Editing a nanobody against a bacterial cupin protein

The target is an (S)-ureidoglycine aminohydrolase cupin domain-containing protein from Gammaproteobacteria.

Target sequence: MEYIELLSVDGVSTFKKQKIASKIHEPLGDYSEPFQVRQLFFREFDEHRVFDWHCAPRAQFIFYLAGEVKITTSSGEQHTFRAGDILLAKDLCGKGHVSETLTPGRAVIAVLDHNPADGRQ

Starting nanobody, numbered sequentially along the chain like the target: QVQLQESGGGLVQPGGSLRLSCAASGSTSSITQMGWYRQVPGKERELVATINDEGLTYFADSARGRFTISRGNAKNTVYLQMNNLKPEDTAVYYCWSLTYLYPPIKTWGQGTQVTVSS

Predicted complex (target, then binder):
Amino acid sequence: MEYIELLSVDGVSTFKKQKIASKIHEPLGDYSEPFQVRQLFFREFDEHRVFDWHCAPRAQFIFYLAGEVKITTSSGEQHTFRAGDILLAKDLCGKGHVSETLTPGRAVIAVLDHNPADGRQ
Amino acid sequence: QVQLQESGGGLVQPGGSLRLSCAASGSTSSITQMGWYRQVPGKERELVATINDEGLTYFADSARGRFTISRGNAKNTVYLQMNNLKPEDTAVYYCWSLTYLYPPIKTWGQGTQVTVSS
């Protein structure tokens, strides 16, 4: 299962394509390792809302269910998230990103129990 | 509502040191990140340093190695220790905070002047 990782590299939020590995193989399907989630949010958003420069406050999965959200980094990279897209937001420091809702939509936010181990800047 | 008050700015000679403080008041329990931007008149604000509520820090290249940032979470205060100051560090320094609500809210202080000159 593919997702987009948004992480801070030398204070610049950067997009990276990632894949969740299947670890558990069963007749009903293949499953990843379990993730520990401390909070779950169901989000509905209106169109044309701009959340100015900010970092992700926690490592969190965002599952986009409907609508379109554009995320822009300080390097000028952009990615538009749509229904079925998965974001792991973990740019916990630096300049962060701008988030803009292009349409009305819905997402689920799963806040991870602790920040994943990674290269901290 | 979060309000930020900076202090500790002033005039210093090149090579000197200053310590800036930023005290957060109001609804501070949701603050997840704080930091400092600076602005030279006629230019855009530039990031100086950030610290999150887990102690992860970031420094711009211009500040790395000379500045340190720390956070006293019990007081909701952030400190910027600026050492070996240079004329290029002359600016208004703004504290900012990020509150993790939906939507996230970014709050700015009113700024404190730092002047580095002989």

All structures and changes in binding described here come from computation, and none has been measured.

The first mutant carries P103Y in the nanobody's CDR3, where the proline rests against the target's F51. It is predicted to bind better than the starting design and becomes the current lead. The tyrosine keeps the contact with F51, and the neighboring P104 now reaches it too. Elsewhere, the nanobody's Q33 loses a hydrogen bond to the backbone of target L92, and its Y102 leaves target I109. Fuller burial of the greasy F51 ring probably outweighs those losses.

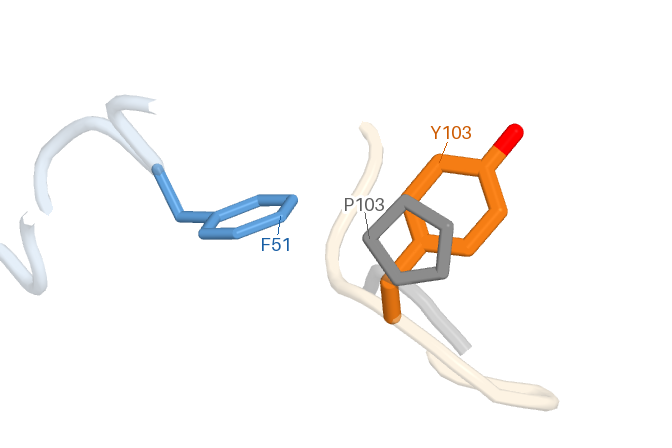
P103Y beside target F51, with the old side chain in gray, the new one in orange and target residues in blue. Here and below, any dashes link polar atoms that lie close in one sampled model; the discussion ignores those that don't recur across predictions.

Next is Y58L in CDR2, replacing a tyrosine that lies across the target's D10, G11 and G94. Predicted binding is far worse, and the mutant cannot be placed reliably on the target. Glycines leave their backbone exposed, and a flat ring may suit that surface better than a branched leucine.

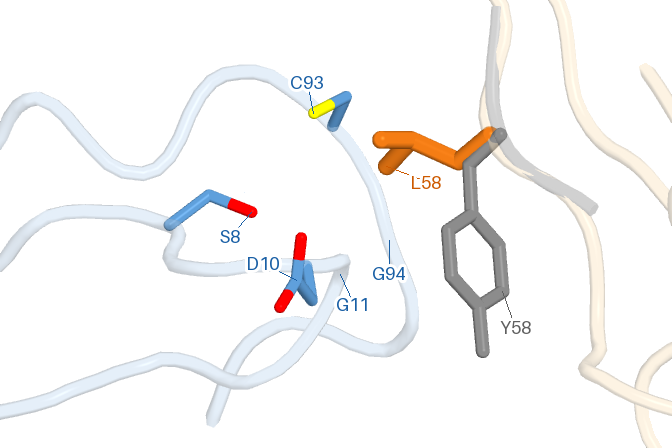
Y58L laid onto the earlier design's pose, with target S8, D10, G11, C93 and G94.

The following mutant combines T50S in CDR2 with K106N in CDR3. The threonine only grazes the target's G94, while the lysine hydrogen bonds to the backbone of target W53. The pair is expected to help greatly, and this mutant takes over as the current lead. N106 preserves the backbone bond, and S50 lightly touches target C93 and G94. The nanobody's Q33 now settles against C93 and hydrogen bonds to the G94 backbone. Removing threonine's methyl group may let this loop of the target sit closer, although either edit could be responsible for the gain.

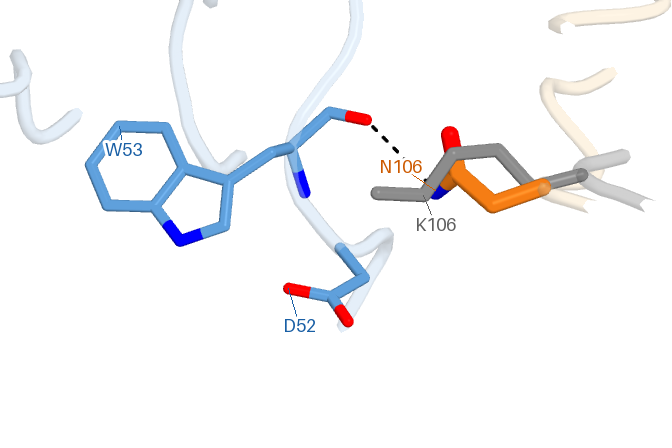
K106N with target D52 and W53.

Y58W and Y100F come together. In the current lead, Y58 covers the target's G11 and G94, and Y100 in CDR3 leans on the target's H54 and P57. This mutant is predicted to bind worse. Both new rings keep those partners, and the tryptophan also reaches target D10, so the contacts offer no clear explanation. The bulkier ring or the loss of either hydroxyl could be the cause.

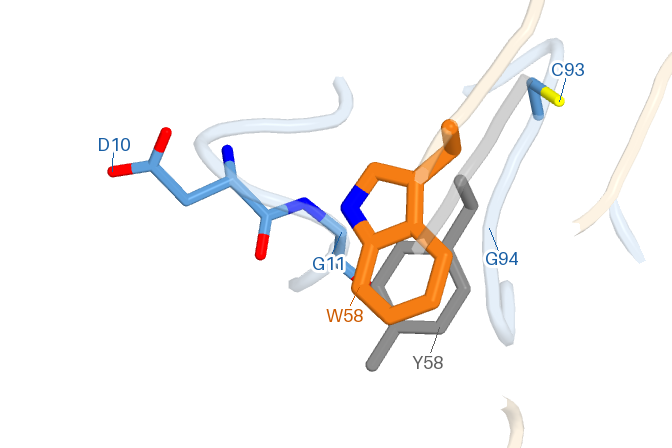
Y58W with target D10, G11, C93 and G94.

Y100G removes the side chain that meets the target's H54 and P57 altogether. The edit is expected to hurt badly, and no dependable model of the complex emerges. Aromatic rings stack well against histidine and proline, so glycine probably gives up valuable packing, and it may also loosen CDR3.

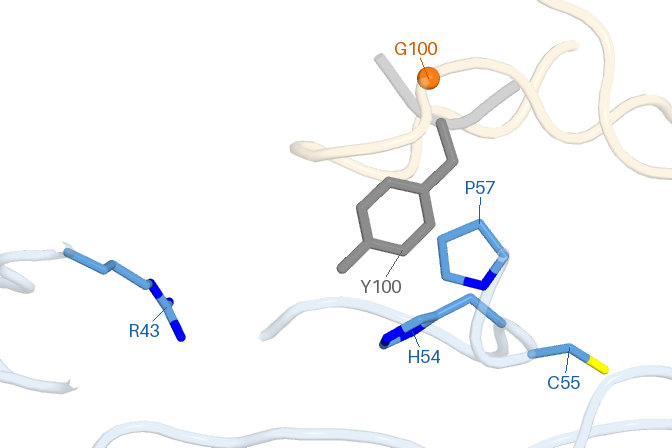
Y100G with target R43, H54, C55 and P57.

Another mutant pairs Y58G with W96Q. The tyrosine sits over the target's G11 and G94, and the tryptophan, in CDR3, just brushes G94. Predicted binding is worse. G58 makes only a faint contact with target C93, Q96 has no lasting partner, and the nanobody's Q33 stops pressing against C93. New hydrogen bonds, from nanobody S50 to the backbone of target G94 and from nanobody R64 to that of target D10, apparently fail to make up for the missing rings. The cost cannot be divided between the edits, and it is unclear why this pair fares less badly than Y58L did.

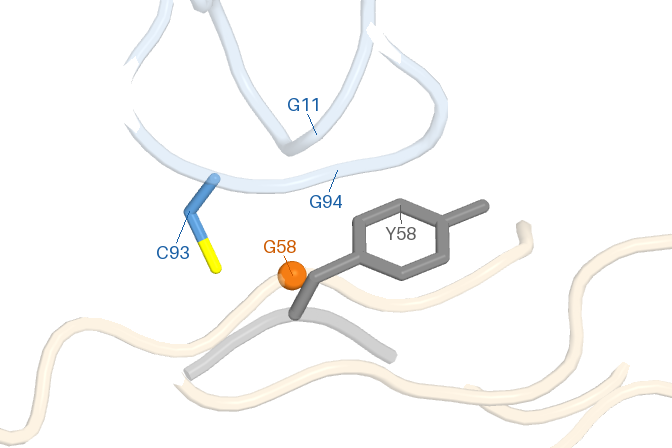
Y58G with target G11, C93 and G94.

I51V shortens a CDR2 isoleucine that has only a glancing contact with the target's C93. The mutant is predicted to bind about as well as the current lead, which stays in place. Valine makes the same light contact, suggesting that the extra carbon does little at the interface.

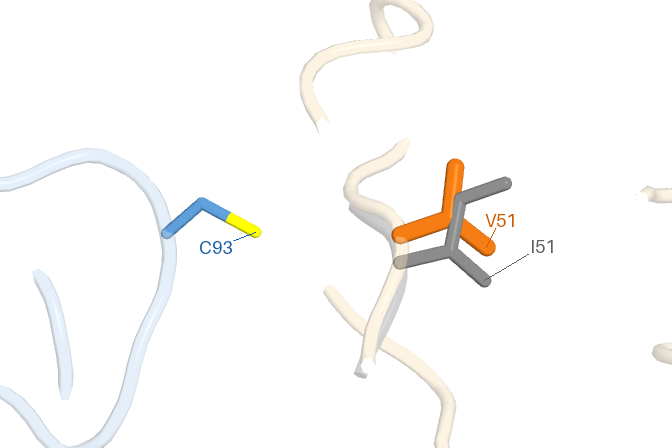
I51V with target C93.

S50F puts a large ring in place of the serine that skims the target's C93 and G94. This mutant is predicted to bind far worse, and its position on the target becomes uncertain. The likeliest reason is crowding, since a site already close to the target's loop may have no room for phenylalanine.

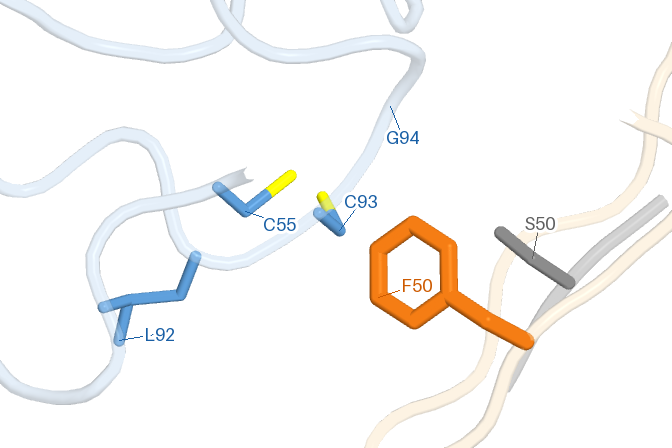
S50F with target C55, L92, C93 and G94.

In CDR2, D53G replaces an aspartate that forms a salt bridge with the target's R58. It is expected neither to help nor to hurt, and the current lead keeps its aspartate. The bridge disappears, and glycine finds no other partner. Salt bridges often contribute little when water can satisfy both charges, which may be the case here.

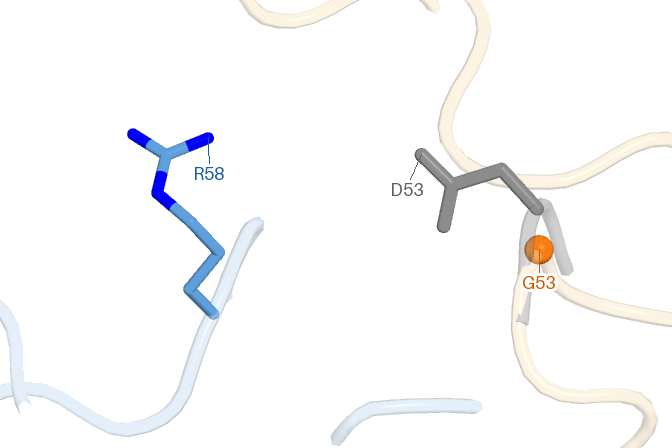
D53G with target R58.

Q33D in CDR1 arrives with P104F in CDR3. The glutamine lies against the target's C93 and hydrogen bonds to the G94 backbone, while the proline nestles against the target's F51 and H54. Together the edits are expected to hurt severely, leaving no trustworthy bound arrangement. Aspartate is shorter than glutamine and brings a charge that is costly to bury, and phenylalanine could crowd the target's rings or change the bend of CDR3. Either or both may be to blame.

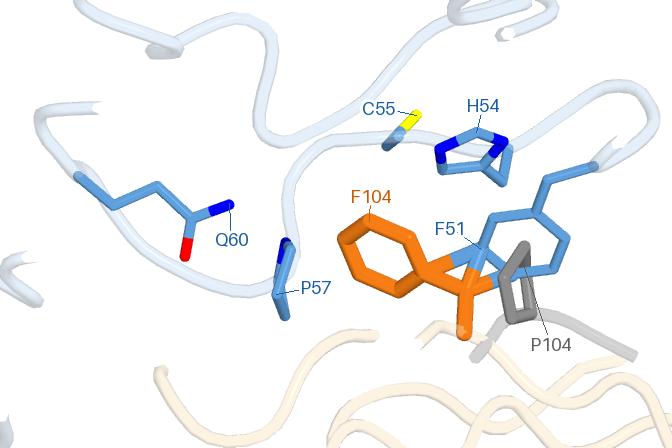
P104F with target F51, H54, C55, P57 and Q60.

Q33A changes that glutamine alone, the residue that meets the target's C93 and the backbone of G94. The mutant is predicted to bind worse. Alanine holds neither contact. Glutamine's length and its amide tip therefore appear useful for reaching this loop and pairing with its backbone.

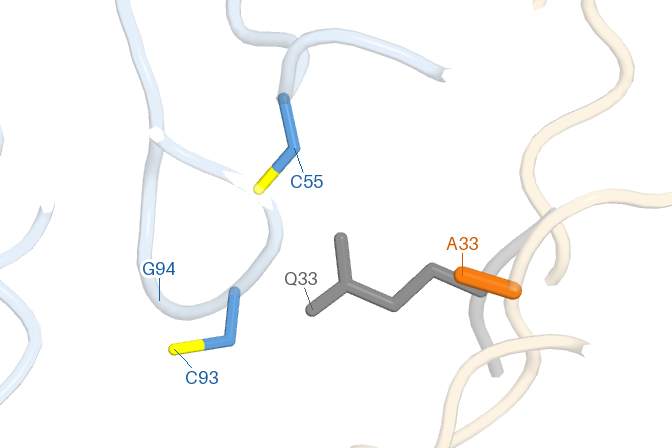
Q33A with target C55, C93 and G94.

With S50G, the serine that lightly touches the target's C93 and G94 loses its side chain. Predicted binding is better, and this mutant becomes the current lead, retaining P103Y and K106N. Glycine only grazes C93, but the nanobody's Y58 now rests against that cysteine as well. The benefit seems to come from making room for neighbors to close in, which also fits the results with serine and phenylalanine here.

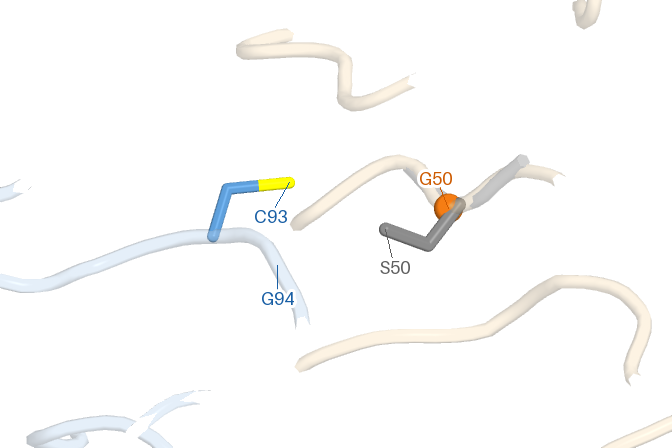
S50G with target C93 and G94.

I51V returns, now next to G50, with the isoleucine still at the fringe of the target's C93. Predicted binding is essentially unchanged, so the edit is not kept. Valine brushes C93 just as before, and the change next door does not seem to have made this position more demanding.

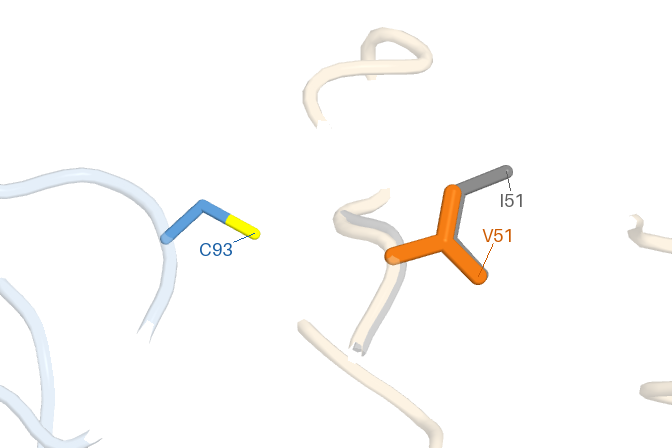
I51V with target C93.

Y100F is now tested alone, removing the hydroxyl from the ring that leans on the target's H54 and P57. The mutant is expected to bind much like the current lead and does not replace it. Phenylalanine keeps both contacts. Set beside Y100G, this suggests that the ring matters and the hydroxyl is dispensable. It also points to Y58W as the likelier culprit in the earlier pairing with Y100F, though that mutant still had serine at position 50.

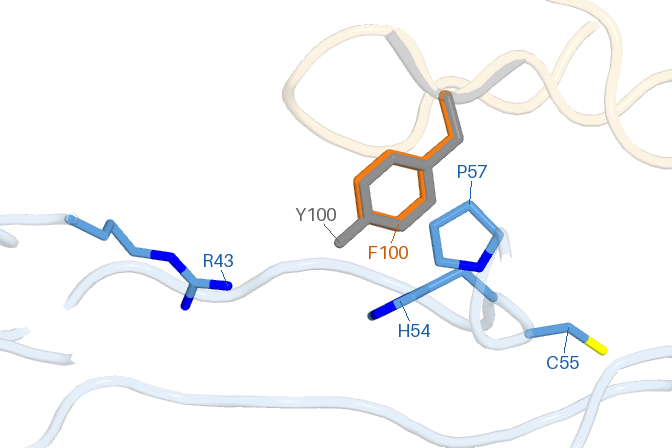
Y100F with target R43, H54, C55 and P57.

G55T adds a side chain to a CDR2 glycine that has no persistent contact with the target. The edit makes no real difference to predicted binding and is left behind. Threonine does not engage the target either, so this position probably lies outside the working interface.

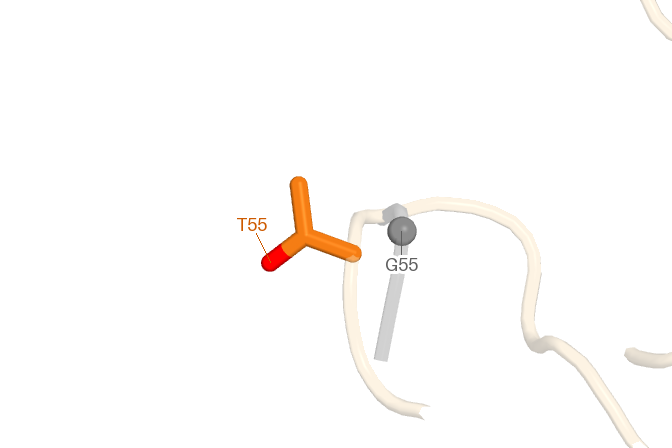
G55T, with no target residue close enough to be drawn.

D53N swaps the aspartate paired with the target's R58 for a neutral residue of similar shape. Predicted binding holds level, and the current lead stands. Asparagine neither forms the salt bridge nor picks up another lasting contact. Like the glycine result, this suggests that the charge pair adds little.

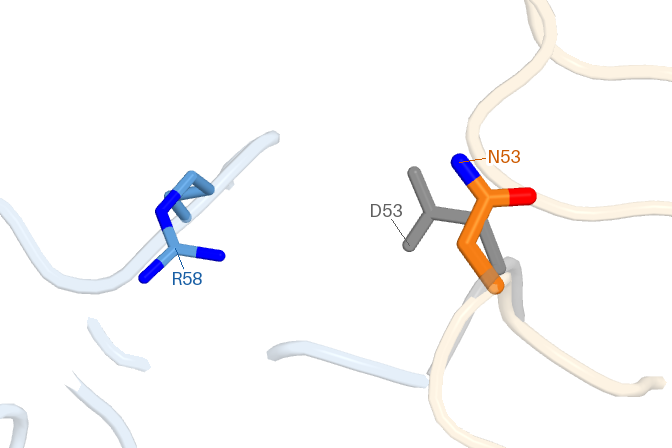
D53N with target R58.

I51V and Y100F are then combined, changing the isoleucine that grazes the target's C93 and the tyrosine that meets its H54 and P57. The mutant is predicted to bind about the same as the current lead, and neither edit is carried forward. Both new residues keep the old contacts, and there is no sign that these individually neutral edits add up to anything.

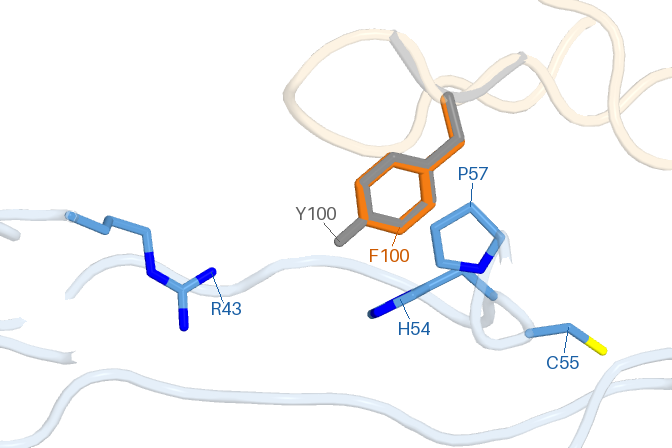
Y100F with target R43, H54, C55 and P57.

T32Y in CDR1 is paired with Y102F in CDR3. The threonine sits against the target's P57, and the tyrosine makes a slight contact with the target's F41. This mutant is predicted to bind far worse. Y32 still meets P57, while F102 drifts out of contact, changes that seem too small to explain so large a drop. A bulky tyrosine might be awkward at position 32, but the edits were not tested apart.

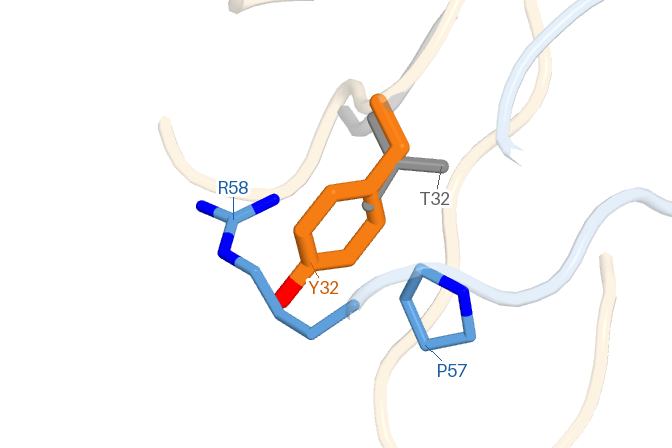
T32Y with target P57 and R58.

The best design overall is the lead established by S50G. It differs from the start by T50G, P103Y and K106N, is predicted to bind far better, and has a confidently modelled interface.

Final nanobody: QVQLQESGGGLVQPGGSLRLSCAASGSTSSITQMGWYRQVPGKERELVAGINDEGLTYFADSARGRFTISRGNAKNTVYLQMNNLKPEDTAVYYCWSLTYLYYPINTWGQGTQVTVSS

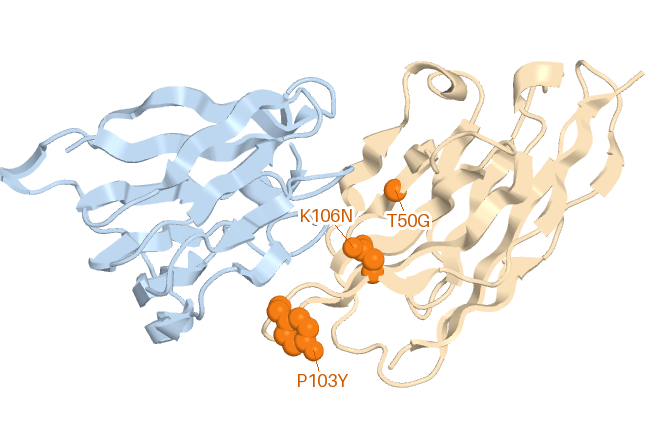
The whole final complex, with the target in pale blue, the nanobody in pale orange and the side chains that differ from the start as orange spheres.

The predictions favor a binder that fits closely around the target's loop from L92 to K95. Nanobody position 50 does best with the smallest residue, glycine. Position 33 favors a glutamine that can reach C93 and hydrogen bond to the G94 backbone, and position 58 favors a tyrosine lying over target G11, C93 and G94. The nanobody's L47, N52 and L56 also line this loop, with N52 bonding to the L92 backbone, but none of them was varied.

On the target's stretch from F51 to P57, the predictions favor rings. Tyrosine is preferred to proline at nanobody position 103, against F51, and either tyrosine or phenylalanine serves at position 100, against H54 and P57. The nanobody's P104, L98 and T32 complete this patch, while N106 hydrogen bonds to the backbone of target W53. That asparagine belongs to the best design, though its own contribution was never isolated.

The changes to avoid, going by the predictions, are bulk at nanobody position 50, loss of the ring at 100, shortening Q33 and replacing Y58. The pairs Q33D with P104F and T32Y with Y102F are also strongly disfavored. Positions 51, 53 and 55 tolerate the substitutions tried, and even the salt bridge to the target's R58 appears optional.